The target, an Xcc1710-like domain-containing protein from Comamonadaceae: MKLQADTPQPTSIIAYGEGWLQLPEHRYEQSVLLTSDGEHHVWACSSFEALTQQQMADLAVVARSAQVVLLGSGKRTRFPPAAWLRPFMAMQVGLESMDTAAACRTFNVLAGEGRKVVAALIVER

The starting nanobody: QLQLVESGGGLVQAGGSMRLSCAASRNVADYFMGWHRQAPGKQRELVAKILPSLTYYADSVKGRFTISRDNTKNTVYLQMNSLKVEDTAVYYCAAYRFFEPDAYWGQGTQVTVSS

The two are predicted to dock like this:
């Protein structure tokens, strides 16, 4: 699916498909962490099944100043165990889990509204 | 408020190794820490970054440089192996948080690689 952003920034998601997503100047064929202020990094989480409690805890720490964190769970909507969300509750950071395609669309909307958003997007082959 | 002090720079021959250290004046476990470098007449460029469970390397240093941190000492390291003359630069330590516009910077340490 191709997405259109009126004022692209380095982490505006301009297209995505099976096993990939495209930023204005970078294509990811692996999991990625994005911020609405333009940071993007490889995220070492190859599938939802490979997601660990420690990775969720680390995400909460690095995203502690975000208004919302989006977990893109890959090809379909899946939710981590409720116990893994405790660090987010302790830091008063909202976490929303959805499939990665939905997370891409939601990220663009929230970032376009000027919100502080972190998206941890699982990109499965 | 947060001060960063680099050390470990100096003169080294091509093919050699060197380790840079960056001591922070307080706890930086929730920062991502990075090394940048600036060669004479060039713009400052990112070399490596580290966060909890995340690392990034510029393509020019992948496989040769390793970033690491010791949170008990508030210190970040850059291990530089297989050094090349083009690695000659002033190396700066930086600390960042997401959604904050300013980074904290050290004063830099010179690395000179001679052929």
């Amino acid at each position: 699916m191709k997405l259109q952003a009126d004022t692209p920034q380095p982490t505006s998601i301009i297209a995505y498909g099976e096993g990939w997503l495209q930023l204005p100047e970078h294509r990811y064929e692996q999991s990625v962490l994005l911020t609405s202020d333009g940071e993007h990094h490889v995220w070492a989480c190859s599938s939802f099944e490979a997601l660990t409690q420690q990775q969720m805890a680390d995400l909460a720490v690095v995203a502690r100043s975000a208004q919302v964190v989006l977990l893109g769970s890959g090809k379909r909507t899946r939710f981590p165990p409720a116990a893994w969300l405790r660090p987010f509750m302790a830091m008063q950071v909202g976490l929303e889990s959805m499939d990665t395609a939905a997370a891409c669309r939601t990220f663009n909307v929230l970032a376009g509204e000027g919100r502080k958003v972190v998206a941890a997007l699982i990109v499965e082959r | 408020q947060l001060q960063l002090v680099e050390s470990g720079g100096g003169l080294v021959q091509a093919g050699g190794s060197m380790r840079l250290s960056c001591a922070a004046s307080r706890n930086v476990a929730d920062y991502f820490m990075g090394w940048h470098r600036q060669a004479p007449g060039k713009q400052r460029e990112l070399v490596a970054k580290i966060l909890p469970s995340l690392t990034y390397y510029a393509d020019s240093v992948k496989g040769r440089f390793t970033i690491s941190r010791d949170n008990t000492k508030n210190t970040v390291y850059l291990q530089m192996n297989s050094l090349k003359v083009e690695d000659t630069a002033v190396y700066y330590c930086a600390a960042y948080r997401f959604f904050e516009p300013d980074a904290y910077w050290g004063q830099g340490t010179q690395v000179t690689v001679s052929s």

The site spans helices, strands and loops of the target, mixing nonpolar residues such as Val62 and Val118 with the acidic Asp37, Glu39 and Asp58. Numbering runs sequentially along each chain, without an antibody scheme.

At the start, the binder's Asp30 in CDR1 forms a salt bridge with target Arg64, and its Lys49 in CDR2 forms another with target Glu39. In CDR3, Phe98 and Phe99 lie against the target around Thr35. Every substitution is made in the binder, on the best design so far, called the parent. All structures and outcomes here are model predictions, untested by experiment.

Q: What does p.Ser53Lys do in CDR2?

A: Predicted binding is weaker. Ser53 hydrogen-bonds to target Asp58. Lysine could in principle pair with that acid, but the design cannot be placed reliably on the target, so the cause is unclear.

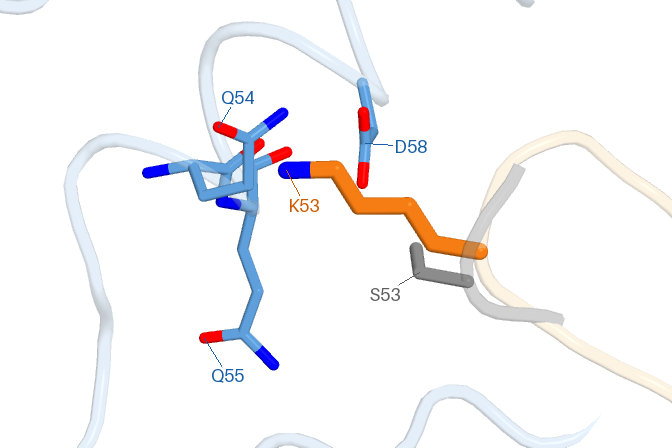
The p.Ser53Lys design overlaid on the parent's pose, with the old side chain gray, the new one orange, and target Gln54, Gln55 and Asp58 blue. In every panel, a dashed line is a polar contact in that particular model; the text goes by what most predictions agree on, which may be fewer bonds.

Q: How about p.Lys49Ser in CDR2 with p.Phe99His in CDR3?

A: This is a poorer predicted binder, with an uncertain position on the target. Serine cannot reproduce Lys49's salt bridge to target Glu39, and histidine is more polar than Phe99, which nestles among target Ala66, Val117 and Val118. Either change could be responsible.

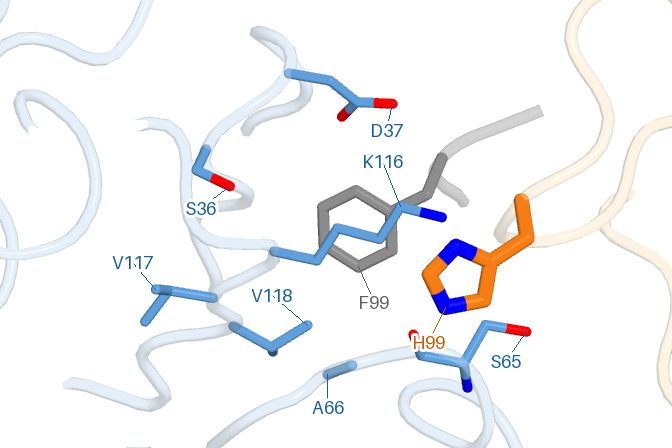
The p.Phe99His substitution overlaid on the parent's pose, near target Asp37, Ala66, Val117 and Val118.

Q: What happens with p.Phe98Val in CDR3?

A: The modelled interaction gets stronger, and this design becomes the parent. Phe98 touches target Leu33, Thr35, Glu39, His41 and Val62, whereas valine keeps only Thr35. Elsewhere, binder Pro52 reaches target Val61 and binder Glu100 gains a hydrogen bond to target Ser65. The smaller side chain may let the surrounding loops settle more comfortably.

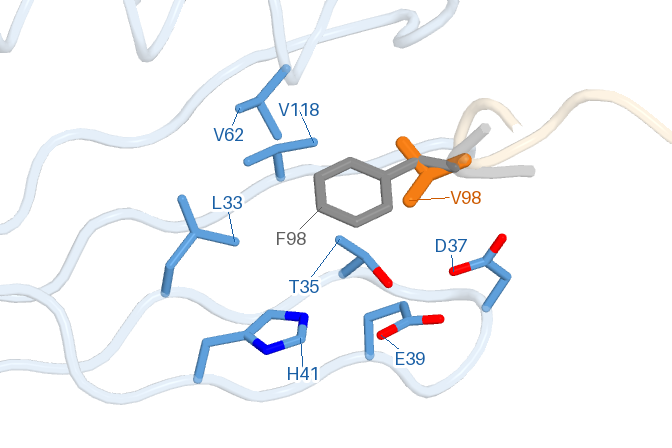
The p.Phe98Val substitution with target Leu33, Thr35, Glu39, His41 and Val62.

Q: What comes of pairing p.Arg97Gln with p.Val98His in CDR3?

A: The pair is predicted to be damaging. Arg97 rests against target Arg64 despite their like charges, and Val98 touches target Thr35. Glutamine removes the possible repulsion, while histidine puts a ring back at position 98. With no dependable model of the complex, their effects cannot be traced.

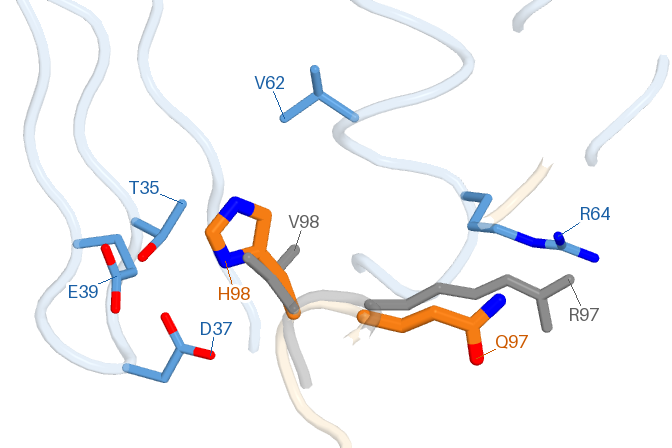
The p.Arg97Gln and p.Val98His substitutions near target Thr35, Glu39 and Arg64.

Q: And p.Tyr96Phe with p.Arg97Trp, in the same loop?

A: Predicted binding is far weaker, and no reliable binding geometry emerges. Phenylalanine lacks the hydroxyl with which Tyr96 can hydrogen-bond to target Glu39, and tryptophan replaces a flexible neighbor of target Arg64 with a bulky ring. Neither can be blamed alone.

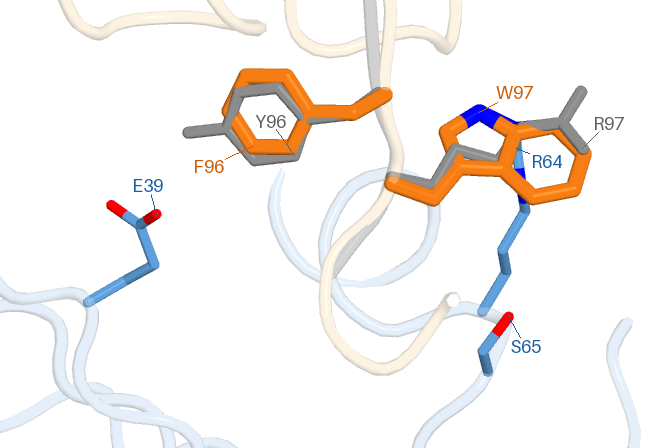
The p.Tyr96Phe and p.Arg97Trp substitutions with target Glu39, Arg64 and Ser65.

Q: How does CDR2 respond to p.Leu51Thr with p.Pro52Arg?

A: The design is inferior by the score. Leu51 lies against target His41, while threonine only grazes target Val62. Arg52 keeps proline's contacts with target Asp58 and Val61, loses Val62 and forms a salt bridge with Asp58. Binder Phe32 and Leu54 gain contacts, but Asp30 loses its packing against target Arg64. An added salt bridge does not guarantee a net gain.

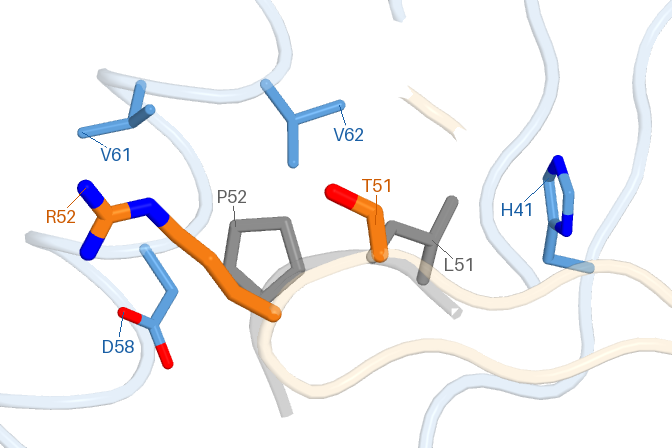
The p.Leu51Thr and p.Pro52Arg substitutions beside target His41, Asp58, Val61 and Val62.

Q: What about p.Phe32Leu in CDR1 with p.Arg97Glu in CDR3?

A: This is a much poorer predicted binder. Glutamate looks like a natural partner for target Arg64, but it arrives with the loss of the Phe32 ring that touches target Val62. The modelled placement is too uncertain to show which change matters.

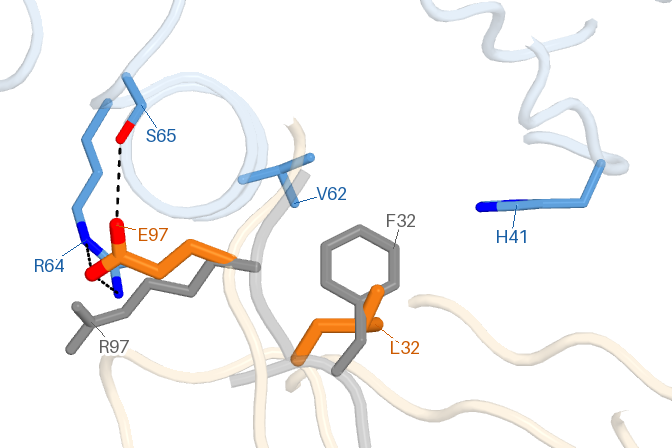
The p.Phe32Leu and p.Arg97Glu substitutions with target His41, Val62, Arg64 and Ser65.

Q: What is the effect of p.Lys49Asn in CDR2?

A: The modelled interaction gets much weaker, leaving no trustworthy arrangement of the complex. Lys49 pairs with target Glu39 and lies along target His41. Asparagine is shorter and neutral, so it probably lacks both the reach and the charge for this spot.

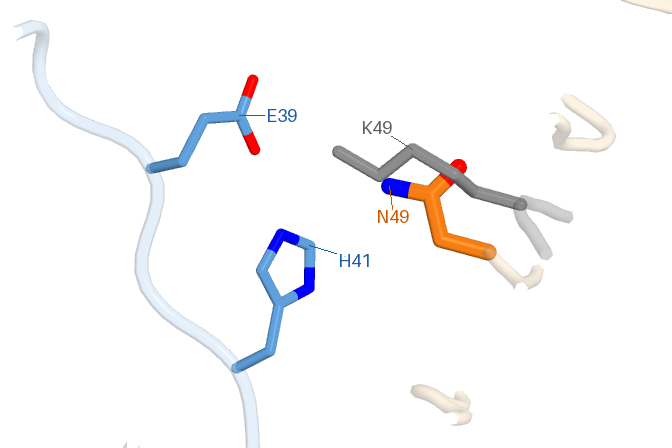
The p.Lys49Asn substitution beside target Glu39 and His41.

Q: Where does p.Thr55Ala in CDR2 lead?

A: It is predicted to be tolerated, with no real gain, so the parent stays. Neither side chain makes a lasting contact with the target. The neighboring binder Leu54 loses its contact with target Trp43 at no apparent cost.

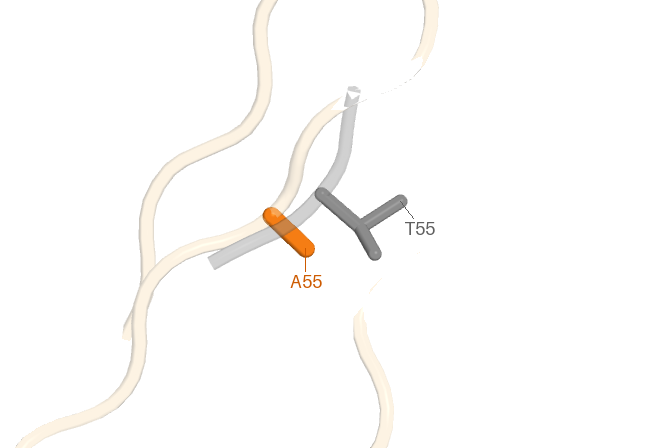
The p.Thr55Ala substitution, with no target residue close enough to draw.

Q: How does p.Met33Val in CDR1 fare?

A: Predicted binding is stronger, and Val33 is carried forward. Neither residue steadily touches the target, and the only gain is packing between binder Glu100 and target Ser65. The contacts explain little, though an indirect effect on loop shape is possible.

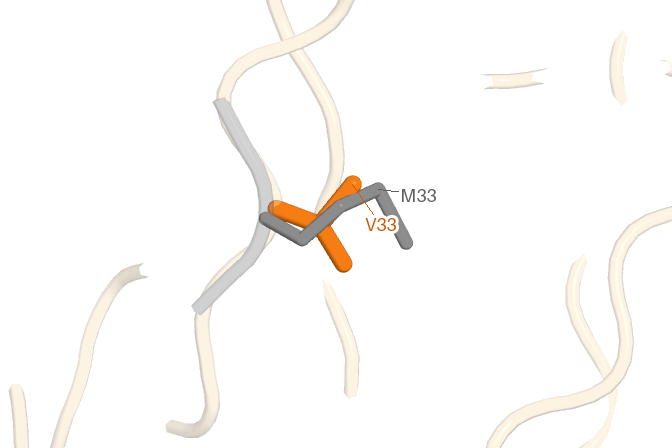
The p.Met33Val substitution, with no target residue within drawing range.

Q: What does p.Pro52Ala do in CDR2?

A: It is predicted to be advantageous and joins the parent. Alanine keeps proline's contact with target Asp58. Binder Leu51 now reaches target Val61, while Glu100 loses its packing against target Ser65. Removing proline's backbone constraint may help the loop fit this helix.

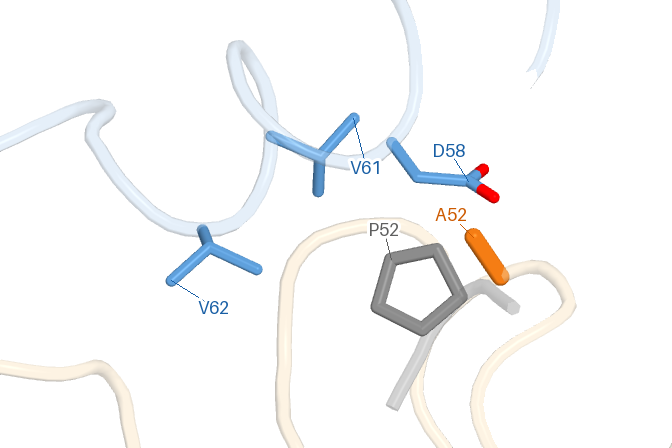
The p.Pro52Ala substitution with target Asp58, Val61 and Val62.

Q: And p.Ser53Arg, next door?

A: Predicted binding is about the same, so serine stays. Arginine trades the hydrogen bond to target Asp58 for a salt bridge and also touches target Gln54. Binder Phe99 gains a backbone hydrogen bond to target Asp37, while binder Arg97 loses its packing against target Arg64. These changes may cancel out.

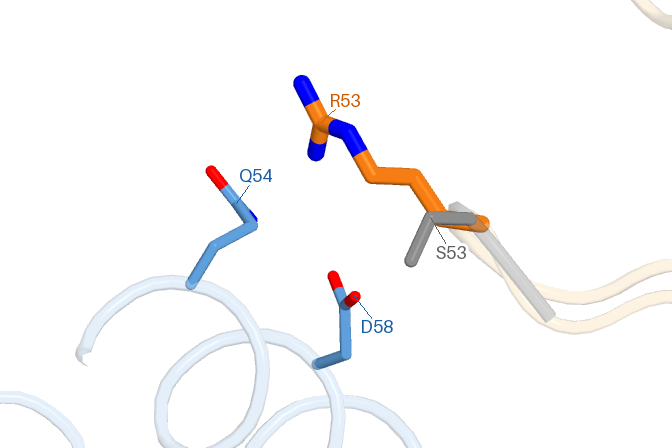
The p.Ser53Arg substitution beside target Gln54 and Asp58.

Q: What follows from p.Phe32Trp in CDR1 with p.Tyr96Lys in CDR3?

A: The design is a better predicted binder, and both substitutions are kept. Phe32 only brushes target Glu39 and His41, whereas the larger tryptophan rests against His41. Lys96 gives up tyrosine's hydrogen bond and packing with target Glu39 for a salt bridge with target Asp37.

Binder Ala52 also reaches target Val61, and binder Ser53 and Phe99 gain backbone hydrogen bonds to target Asp58 and Asp37, respectively. Binder Arg97 and Glu100 lose contacts. Both substitutions plausibly suit their surroundings, but the credit cannot be divided.

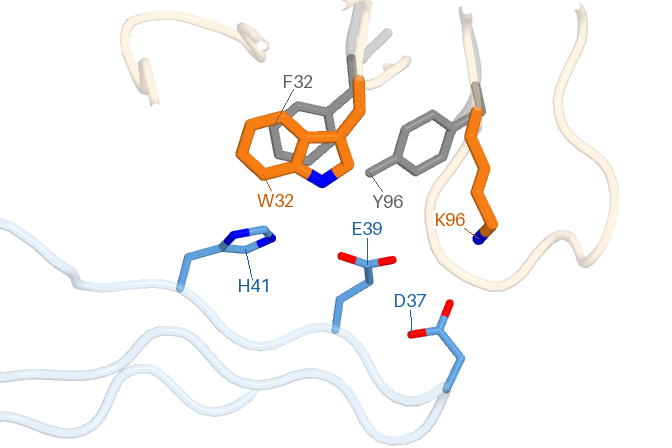
The p.Phe32Trp and p.Tyr96Lys substitutions with target Asp37, Glu39 and His41.

Q: What happens with p.Leu54Ala in CDR2?

A: It is predicted to be severely damaging. Leu54 leans on target Asp58. With alanine the binder shifts, and position 54 meets target Leu33 and Trp43 instead. Binder Trp32 picks up target Glu39, but Lys49 loses its hydrogen bond to target His41, and Leu51 and Ala52 both leave target Val61. Leucine's bulk may keep CDR2 in register.

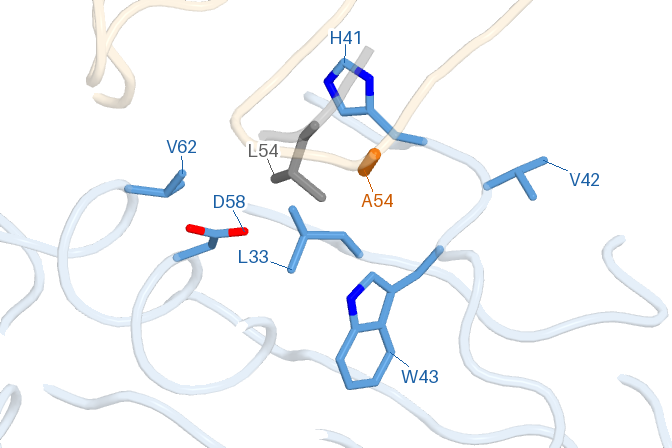
The p.Leu54Ala substitution among target Leu33, His41, Trp43 and Asp58.

Q: How does p.Lys49Ser fare on its own?

A: Predicted binding is far weaker. Serine loses the salt bridge to target Glu39, along with the hydrogen bond and packing at target His41. Binder Lys96 now pairs with Glu39, but a charge supplied from CDR3 apparently cannot replace everything Lys49 does.

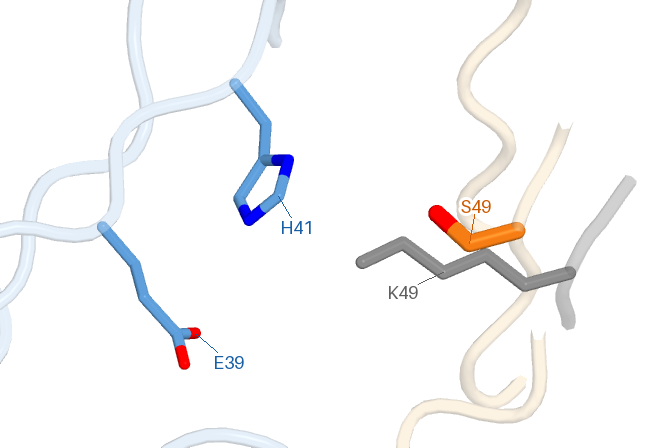
The p.Lys49Ser substitution near target Glu39 and His41.

Q: What about p.Ala103Thr in CDR3?

A: The design is about level by the score and is not adopted. Neither residue engages the target consistently, which probably leaves threonine's hydroxyl with little to contribute.

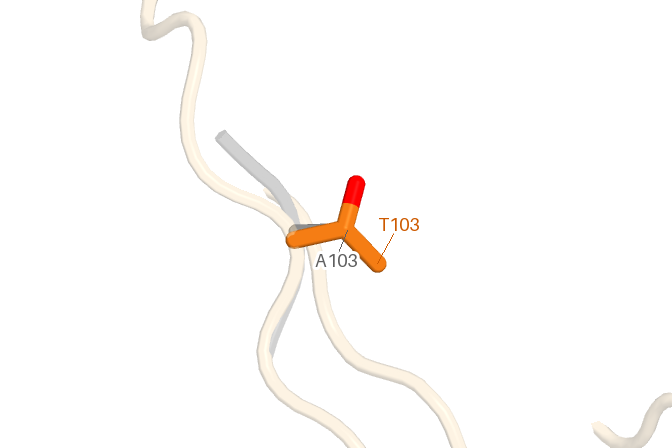
The p.Ala103Thr substitution, with no target residue near enough to show.

Q: What comes of p.Trp32Leu in CDR1 with p.Ala52Lys in CDR2?

A: The modelled interaction gets far weaker. Position 32 moves from target His41 to Glu39, and Lys52 touches target Asp58 and Val61 as alanine does, without forming a salt bridge. Binder Leu54 and Thr55 gain contacts along target His41 to Trp43. However, binder Lys49 loses its hydrogen bond to His41, and binder Asp30 and Leu51 lose packing against target Arg64 and Val61, respectively. Either substitution could drive this rearrangement.

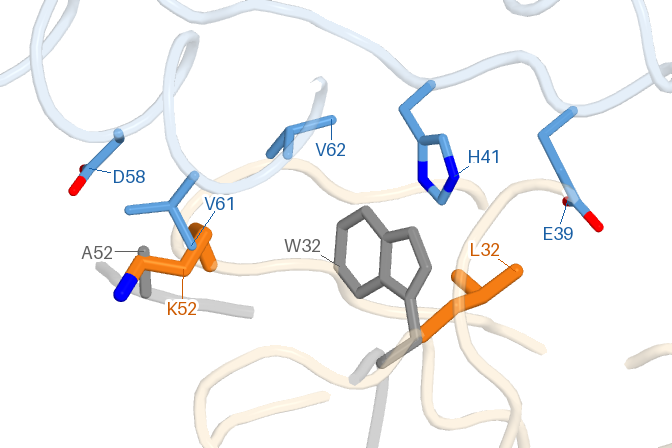
The p.Trp32Leu and p.Ala52Lys substitutions with target Glu39, His41, Asp58 and Val61.

Q: What does p.Glu100Gly do in CDR3?

A: It is predicted to be tolerated, and the parent stays. Glu100 only skims target Asp37, and glycine has no stable contact, so there seems little to lose. Binder Phe99 gains a contact with target Ser36 as binder Val98 loses target Thr35.

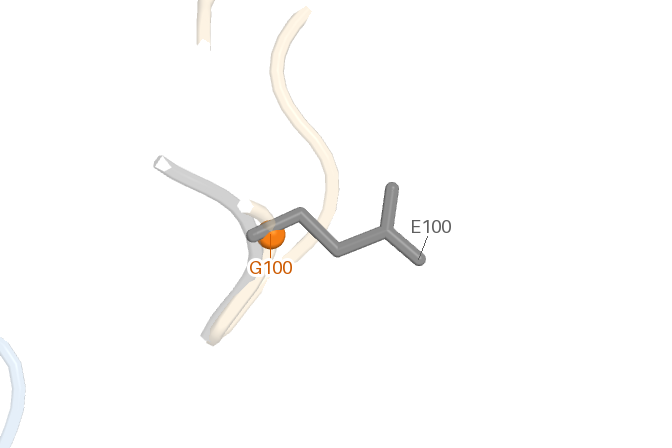
The p.Glu100Gly substitution, with no target residue close enough to appear.

Q: How about p.Lys96Arg in CDR3?

A: Predicted binding is essentially unchanged, so lysine remains. Arginine forms salt bridges with both target Asp37 and Glu39, where lysine pairs only with Asp37. The extra pairing may add little because binder Lys49 already serves Glu39.

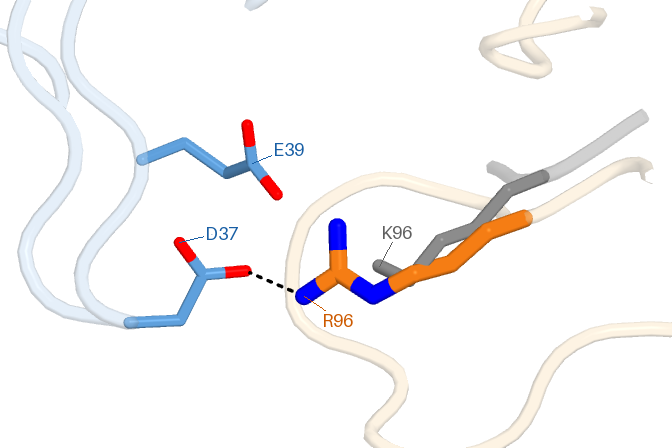
The p.Lys96Arg substitution beside target Asp37 and Glu39.

The best design overall carries p.Phe32Trp, p.Met33Val, p.Pro52Ala, p.Tyr96Lys and p.Phe98Val. It is a far better predicted binder than the starting nanobody, and its interface is modelled with confidence.

Its sequence: QLQLVESGGGLVQAGGSMRLSCAASRNVADYWVGWHRQAPGKQRELVAKILASLTYYADSVKGRFTISRDNTKNTVYLQMNSLKVEDTAVYYCAAKRVFEPDAYWGQGTQVTVSS

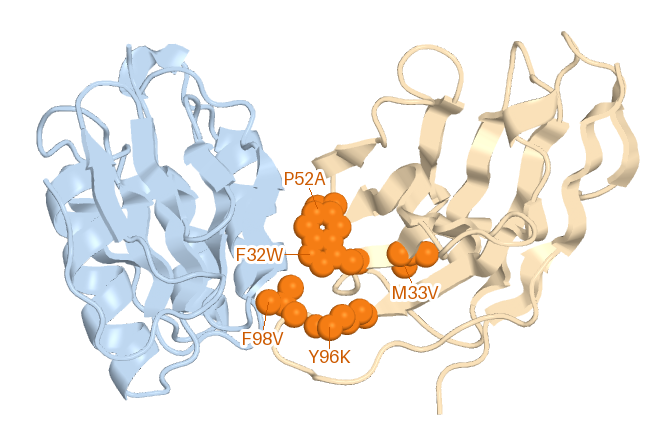
The whole final complex, with the target pale blue, the binder pale orange and the side chains that differ from the start as orange spheres.

For this target, the predictions favor positive charge facing Glu39 and Asp37. The clearest case is binder Lys49, which reaches both target Glu39 and His41. At binder position 96, lysine and arginine serve about equally opposite Asp37, although the benefit of Lys96 is seen only together with Trp32, whose ring lies against target His41.

Along the target helix bearing Asp58, Val61 and Val62, the favored CDR2 has nonpolar Leu51, small Ala52, hydrogen-bonding Ser53 and bulky Leu54. In CDR3, a compact Val98 meets target Thr35, and aromatic Phe99 sits among target Ala66, Val117 and Val118. Binder Asp30 pairs with target Arg64 and binder Tyr56 hydrogen-bonds to the backbone of target Val42, though neither is varied here. Away from direct contact, valine is preferred to methionine at binder position 33.

The predictions argue most directly against a short, neutral residue at binder position 49, alanine at 54 and lysine at 53. Designs with a long, positive residue at 52 or a replacement for Arg97 also fare worse, but always alongside another substitution. Extra salt bridges alone bring no predicted reward here, so the favored binder keeps Lys49 in place and sizes its nonpolar side chains to fit.